The starting design was a nanobody modelled against small ribosomal subunit protein bS20 from a Clostridiales bacterium.

Target sequence: MPNIVSAKKRVQVAKIKTLRNNMIRSSYKSAIRKFEEALLTKDLNLVETNFKNAISKIDKAKSKGVLKANTAARKKATLARKLNNNAK

Starting nanobody: QVQLQESGGGLVQAGGSLRLSCAASGTISNIFGMGWYRQAPGKERELVASIYFDVLEDYADSVKGRFTISRDNAKNTVYLQMNSLKPEDTAVYYCAVGVLFSGDGIRIIAYWGQGTQVTVSS

Predicted complex (target, then binder):
């Protein structure tokens, strides 16, 4: 039977993981938005930098279990499609 | 202008391997993507594989696990390693390069090679 101390420790671990996962989601969502905004500029270096950063954050979210493999692949494919469509 | 030279095509038996190369030359700046398309007789040209800024590889479902794209930035050359080849891989393979320009916003121009024949016999 778990004791009261074991139950409190499990609840605290779950809260920490939820906060971490929310930060990871916010990070890849922000990186995607920044790439999309870069496509509306004339800055070629910003487009490249923000594309690489968005890919990195999506891959991190996949590796941390926040994104499933198929979902991460679809998000990365969408970034490539937006780049090919010249931000249309 | 960018000029593309494909090489490495040929005739191979099913289960064999080929490695395609595509060297880009000319006024080369701001290449964002390089890739391979193929066109079989009576079919539309289709994407086979592409690589974007050396950080994202994209493959057609029909070639996943068998083909690997790679890029040598120093030579502006893209490679396609084709393993476990099947007769349905028979096609003309075209190299394509995408270049970013800063004009009225971000613009893309695509350049195409002349194609190299790949024939896979059963």
């Amino acid at each position: 039977m778990p004791n009261i101390v074991s139950a409190k420790k499990r609840v605290q671990v779950a809260k920490i993981k939820t906060l971490r996962n929310n930060m990871i989601r916010s990070s890849y969502k922000s990186a995607i938005r920044k790439f999309e905004e870069a496509l509306l500029t004339k800055d070629l270096n910003l487009v490249e930098t923000n594309f690489k950063n968005a890919i990195s954050k999506i891959d991190k979210a996949k590796s941390k279990g926040v994104l499933k493999a198929n979902t991460a692949a679809r998000k990365k494919a969408t970034l490539a499609r937006k780049l090919n469509n010249n931000a249309k | 202008q960018v000029q593309l030279q494909e090489s490495g095509g040929g005739l191979v038996q099913a289960g064999g391997s080929l490695r395609l190369s595509c060297a880009a030359s000319g006024t080369i700046s701001n290449i964002f993507g390089m890739g391979w398309y193929r066109q079989a007789p009576g079919k539309e040209r289709e994407l086979v594989a592409s690589i974007y800024f050396d950080v994202l590889e994209d493959y057609a479902d029909s070639v996943k696990g068998r083909f690997t794209i790679s890029r040598d930035n120093a030579k502006n050359t893209v490679y396609l390693q084709m393993n476990s080849l099947k007769p349905e891989d028979t096609a003309v393979y075209y190299c394509a390069v995408g270049v970013l320009f800063s004009g009225d916003g971000i613009r893309i121009i695509a350049y195409w090679g002349q194609g190299t024949q790949v024939t896979v016999s059963s």

Residues are numbered sequentially along each chain, not by an antibody scheme. The structures, and whether each change helped or hurt binding, came from computation and were not checked by experiment.

The nanobody lay across a largely helical surface. In CDR2, its Y52, F53, V55 and L56 gathered around the target's F51, and Y52 also hydrogen-bonded to the target's N84. In CDR1, N30 rested against the target's L44 and F32 against its L83. CDR3 reached the target's loop from T41 to D43: binder S102 hydrogen-bonded to the backbone of K42, while binder I106 nestled among L39, T41, K42, L44 and V47. Nearby, binder I108 leaned on the target's N84.

## Round 1: position 28

I28S ranked about level with the starting design, which remained the running best. Neither isoleucine nor serine at this CDR1 position kept a lasting contact with the target, so trading a greasy side chain for a small polar one probably had little to act on. Binder L56 slipped off the target's F51 with no apparent cost.

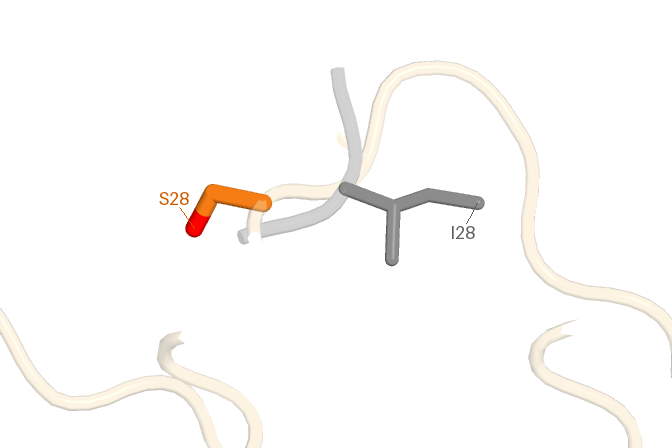
Close-up of I28S, with the old side chain in gray and the new one in orange; target residues, blue in these close-ups, are too distant to appear here. Dashes in these pictures mark polar contacts in a single prediction; the text follows the consensus of the predictions, so the two can differ.

## Round 2: positions 52, 56 and 100

Y52D/L56M/L100P ranked far lower, and the variant could not be placed reliably on the target. Binder Y52 had covered the target's F51, A80 and N84, L56 had met F51, I55 and K76, and L100 in CDR3 had only grazed the surface. Aspartate would put a charge where a ring had covered nonpolar groups, and proline could have distorted CDR3. Either was a plausible cause, but the substitutions could not be judged separately.

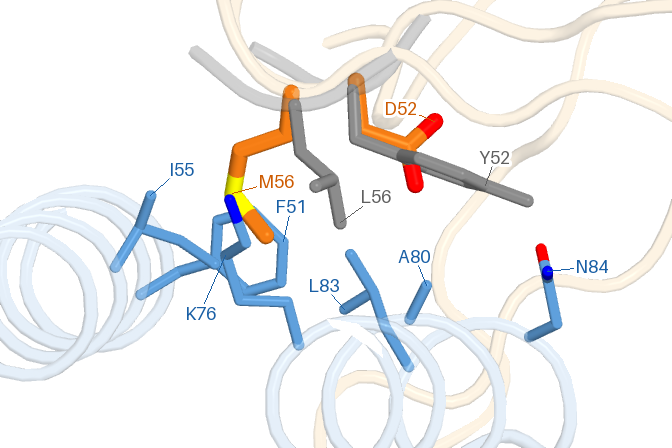
L56M and Y52D, with the variant laid onto the earlier pose beside target residues F51, I55, K76, A80, L83 and N84.

## Round 3: positions 30 and 106

N30K/I106V ranked higher and became the running best. Where asparagine had met only the target's L44, the longer lysine kept that contact, hydrogen-bonded to N45 and formed a salt bridge with E48. Lysine suits such a site, with a hydrocarbon stem for the leucine and a charged tip for the polar neighbours.

In CDR3, V106 retained most of isoleucine's contacts and the backbone hydrogen bond to the target's N86, while adding backbone-to-backbone bonds with L39 and T41. The smaller side chain may have let the chains approach more closely. Either substitution, or both, could have supplied the gain.

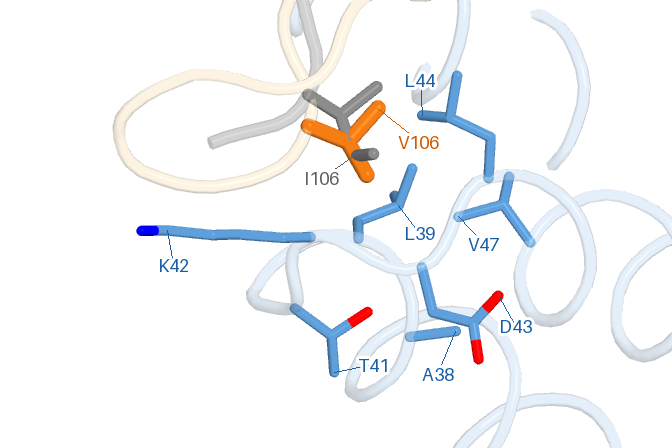
I106V among target residues L39, T41, K42, L44 and V47.

## Round 4: positions 32 and 102

With F32V/S102R, the design ranked far below the running best. Binder F32 had by now spanned the target's L83 and N84, whereas valine reached only L83. R102 kept serine's hydrogen bond to the target's K42 backbone and added contact with K42 and L44, yet the design fared worse. The loss of the aromatic ring may have mattered, as may a new positive charge beside a target lysine.

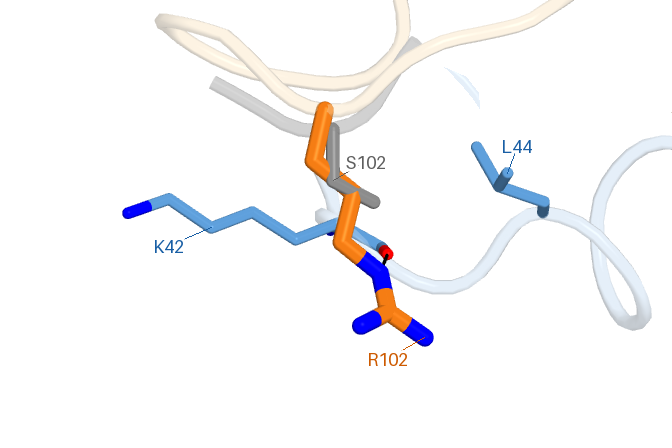
S102R next to target residues K42 and L44.

## Round 5: positions 55 and 101

V55A/F101L also ranked far lower, leaving no dependable model of the complex. Binder V55 had fitted against the target's F51, K52 and I55, and alanine would cover less of that patch. Binder F101 had merely brushed the target's L44, though it might have supported the shape of CDR3. The earlier contacts made V55A the likelier culprit without establishing it.

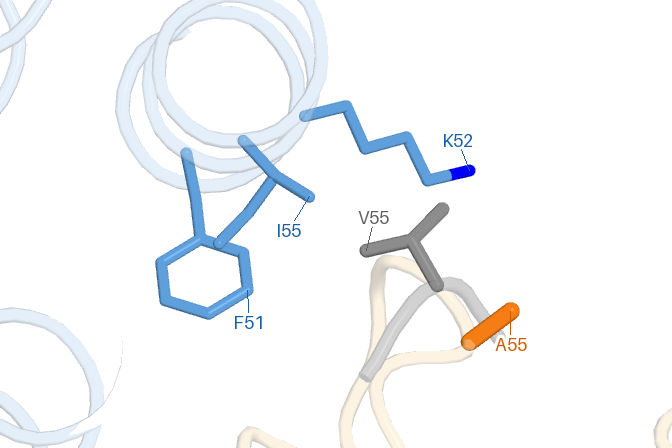
V55A, with the variant superimposed on the earlier pose near target residues F51, K52 and I55.

## Round 6: position 33

G33R ranked far higher and was carried forward. Glycine at this CDR1 position had made no persistent contact, while arginine reached across and hydrogen-bonded to the target's N84, already a partner of binder Y52. Binder I108 also shifted from the target's L83 toward N84.

Because the substitution stood alone, the gain belonged to it. The likely reason was that a long hydrogen-bond donor filled unused space and met an asparagine able to accept the bond, although replacing glycine may also have steadied the loop.

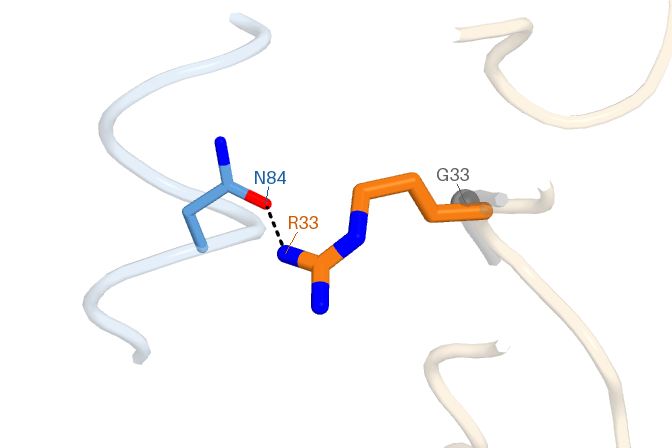
G33R and target residue N84.

## Round 7: positions 30 and 53

K30S/F53R fell far lower in the ranking, and its placement on the target became uncertain. Serine was presumably too short to reproduce binder K30's links to the target's N45 and E48, and it had no charge for a salt bridge. Binder F53 had lain against the target's E48, F51 and K52. An arginine there might have paired with E48, but it would also face the positive K52 and take a ring away from F51. The damage could have come from either position.

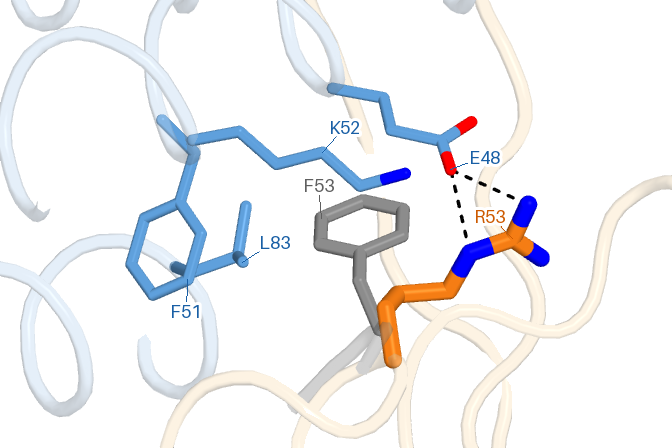
F53R with target residues E48, F51, K52 and L83.

## Round 8: positions 102, 108 and 110

S102A/I108S/A110T ranked higher and took over as the running best. The most visible change in CDR3 was at 108. Isoleucine had simply rested on the target's N84, whereas S108 hydrogen-bonded to the backbone of L83, N86 and A87. The end of a helix exposes carbonyl groups, which can suit a small hydroxyl side chain.

A102 gave up serine's hydrogen bond but stayed against the target's K42, and position 110 was out of contact before and after. Elsewhere, binder L100 settled against the target's V47, and V106 against L39. The improvement could be credited only to the set.

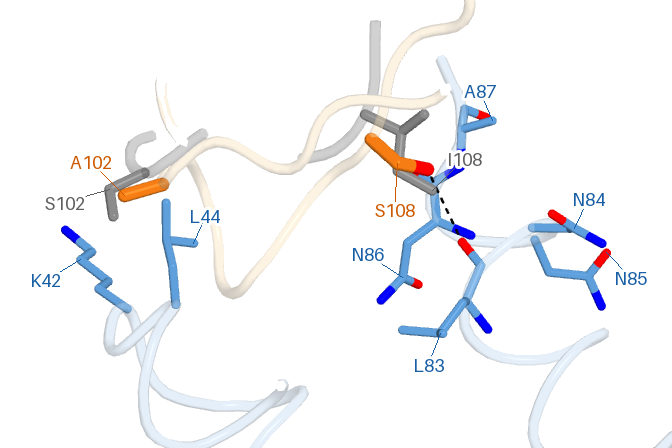
I108S and S102A with target residues K42, L44, L83, N84, N86 and A87.

## Round 9: positions 29 and 109

S29G/I109L left the ranking essentially unchanged and was not kept. Binder S29 had skimmed the target's L44, and I109 its A87, and neither replacement held on to the target. Some neighbouring contacts shifted, including the loss of binder V106's backbone bond to the target's N86. Both positions appeared peripheral enough to tolerate these mild changes.

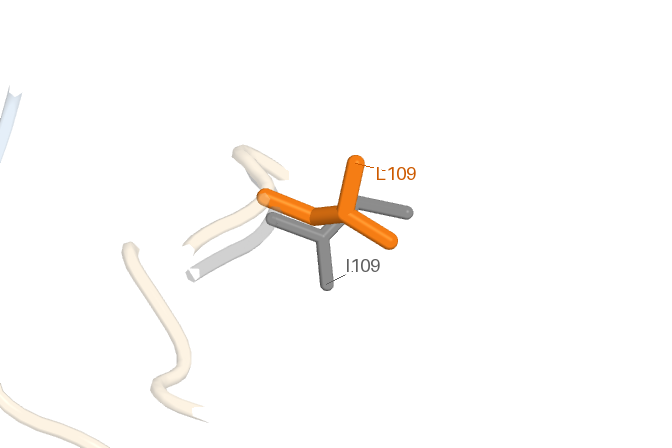
I109L, with no target residue near enough to be drawn.

## Round 10: positions 100, 101 and 108

L100T/F101D/S108I ranked far lower. On the binder's CDR3, threonine at 100 kept the target's L44 but lost V47, and aspartate at 101 lost even phenylalanine's faint touch on L44. Isoleucine at 108 gave up the hydrogen bonds to the helix end and only grazed it. Higher-ranking designs had carried I108 before, so the more polar residues near the hydrophobic L44 and V47 were reasonable suspects, though neither was tested alone.

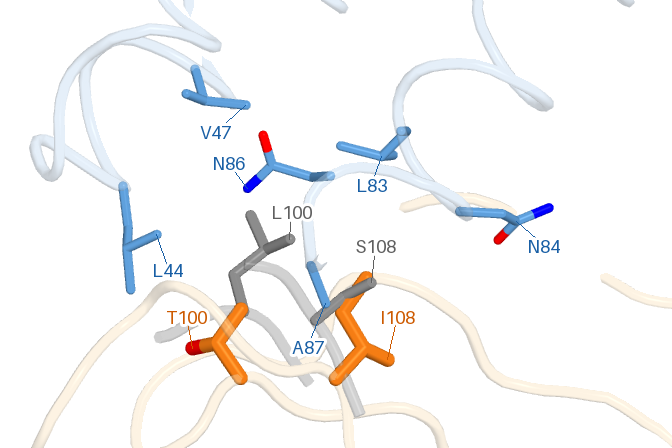
S108I and L100T with target residues L44, V47, L83, N84, N86 and A87.

## Round 11: positions 52 and 100

The pair Y52S/L100F ranked far beneath the running best. Binder S52 still touched the target's F51, but lost tyrosine's contact with A80 and its hydrogen bond to N84. F100 stayed on the target's L44 and exchanged V47 for L83. A salt bridge between binder D54 and target K52 also disappeared. Serine was probably too short to span the two helices, although the bulkier residue at 100 may have contributed.

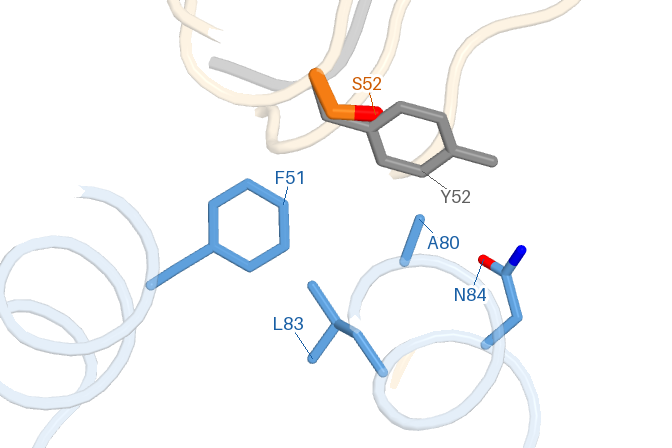
Y52S facing target residues F51, A80, L83 and N84.

## Round 12: position 32

F32P alone was enough to rank far lower. Proline still touched the target's L83, as phenylalanine had, so the local contact did not explain the drop. The losses lay elsewhere: binder Y52 sat less snugly on the target's N84, L100 left V47, and S108 lost its bond to the L83 backbone. Together with round 4, this suggested that the aromatic ring helped to organise the surrounding loops, though proline's backbone constraint could have done harm of its own.

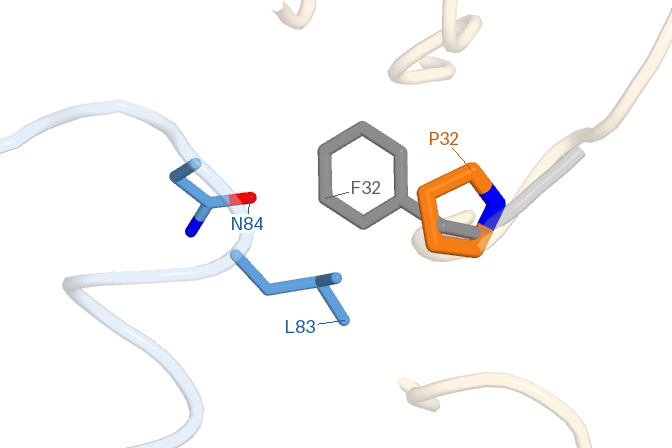
F32P beside target residues L83 and N84.

## Round 13: positions 52 and 56

Y52S/L56N ranked far lower as well. Binder S52 again reached only the target's F51, abandoning A80 and N84. N56 lay against the target's F51 and I55 instead of K76, bringing a polar amide to a hydrophobic patch, and the salt bridge from binder D54 to target K52 was lost once more. Two similar outcomes with different companion substitutions strengthened the case for Y52 without isolating it.

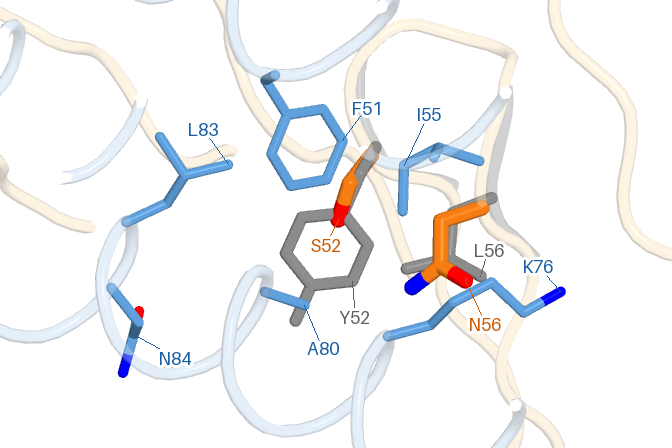
Y52S and L56N with target residues F51, I55, K76, A80, L83 and N84.

## Round 14: position 56

L56Y ranked on a par with the running best, which stayed in place. Leucine had been touching only the target's K76, while tyrosine spread over F51, I55, K76 and A80. Meanwhile, binder K30 loosened against the target's E48, and S108's backbone partner shifted from N86 to N84. The position evidently had room for a ring, but the wider contact brought no predicted gain in binding.

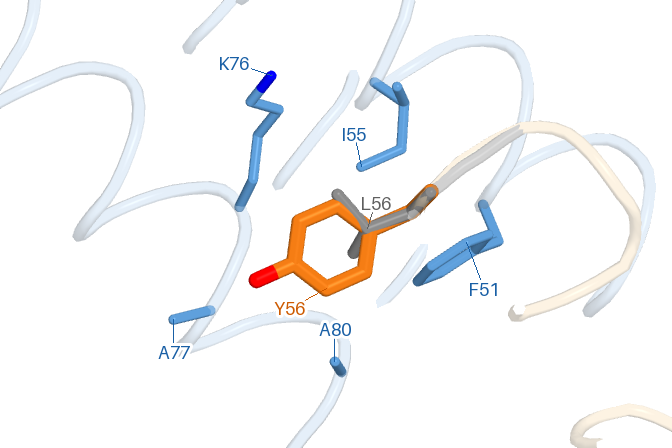
L56Y against target residues F51, I55, K76, A77 and A80.

## Round 15: positions 52 and 108

Y52T/S108Y ranked far lower, and the nanobody adopted a different pose. Binder T52 now lay by the target's L44, away from F51, A80 and N84. Binder Y108 left the helix end, hydrogen-bonded to the target's E48 and covered F51, K52 and L83, occupying much of the surface that CDR2 had held. Removing one ring and adding another plausibly encouraged the rearrangement, and the new contacts did not make up for the old.

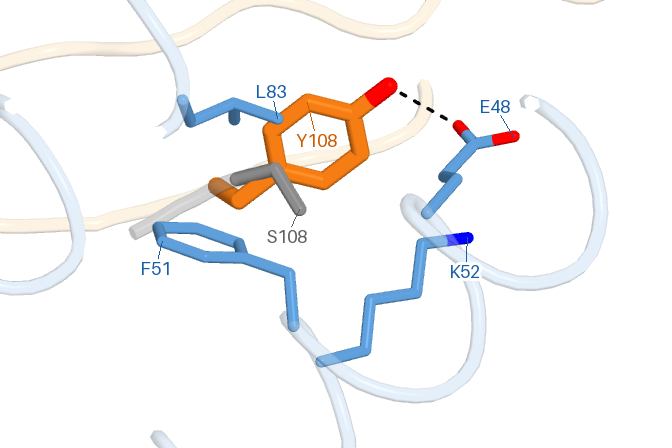
S108Y with target residues E48, F51, K52 and L83, the old binder being laid onto the new pose.

## Round 16: position 108

S108T made no appreciable difference to the ranking and was not adopted. Threonine lost serine's hydrogen bonds and only lightly touched the target's L83, N84 and N86, while binder R107 gained contact with the target's K88. This tempered the reading of round 8: serine's bonds were apparently dispensable or readily offset, and a small polar residue may have been sufficient.

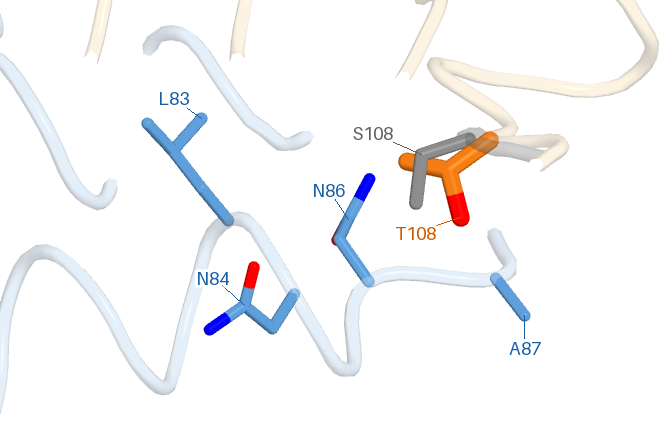
S108T near target residues L83, N84, N86 and A87.

## The final design

The best design overall emerged from round 8 and carried N30K/G33R/S102A/I106V/I108S/A110T. It ranked far higher than the start, and its interface was predicted with confidence.

Final sequence: QVQLQESGGGLVQAGGSLRLSCAASGTISKIFRMGWYRQAPGKERELVASIYFDVLEDYADSVKGRFTISRDNAKNTVYLQMNSLKPEDTAVYYCAVGVLFAGDGVRSITYWGQGTQVTVSS

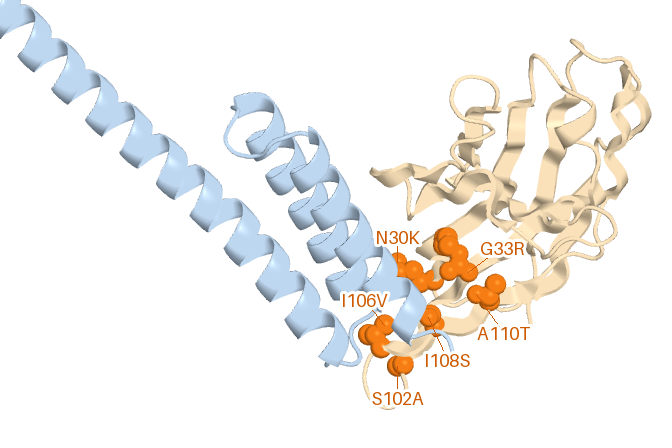
The whole final complex, with the target in pale blue, the binder in pale orange and side chains that differ from the start as orange spheres.

## What the target wanted

The predictions favored a nonpolar cover over the target's F51, supplied by binder Y52, F53 and V55, with tyrosine also reaching N84. They favored long, positive side chains at the edges: R33 for the target's N84, the only gain traced to a single substitution, and K30 for N45 and E48. Binder D54 complemented these by pairing with the target's K52.

Aromatic F32 was preferred beside the target's L83, and the best design set aliphatic L100 and V106 against L44 and V47. Small residues served at binder positions 102 and 108, with serine or threonine acceptable at the latter. Positions 28, 29, 56 and 109 tolerated the changes seen in rounds 1, 9 and 14, without benefit.

The predictions argued most directly against proline at 32. On the evidence of combined substitutions, they also disfavored shrinking Y52 or V55, placing a charge at 52 or 53, making 100 and 101 polar, and putting bulky residues at 102 or 108.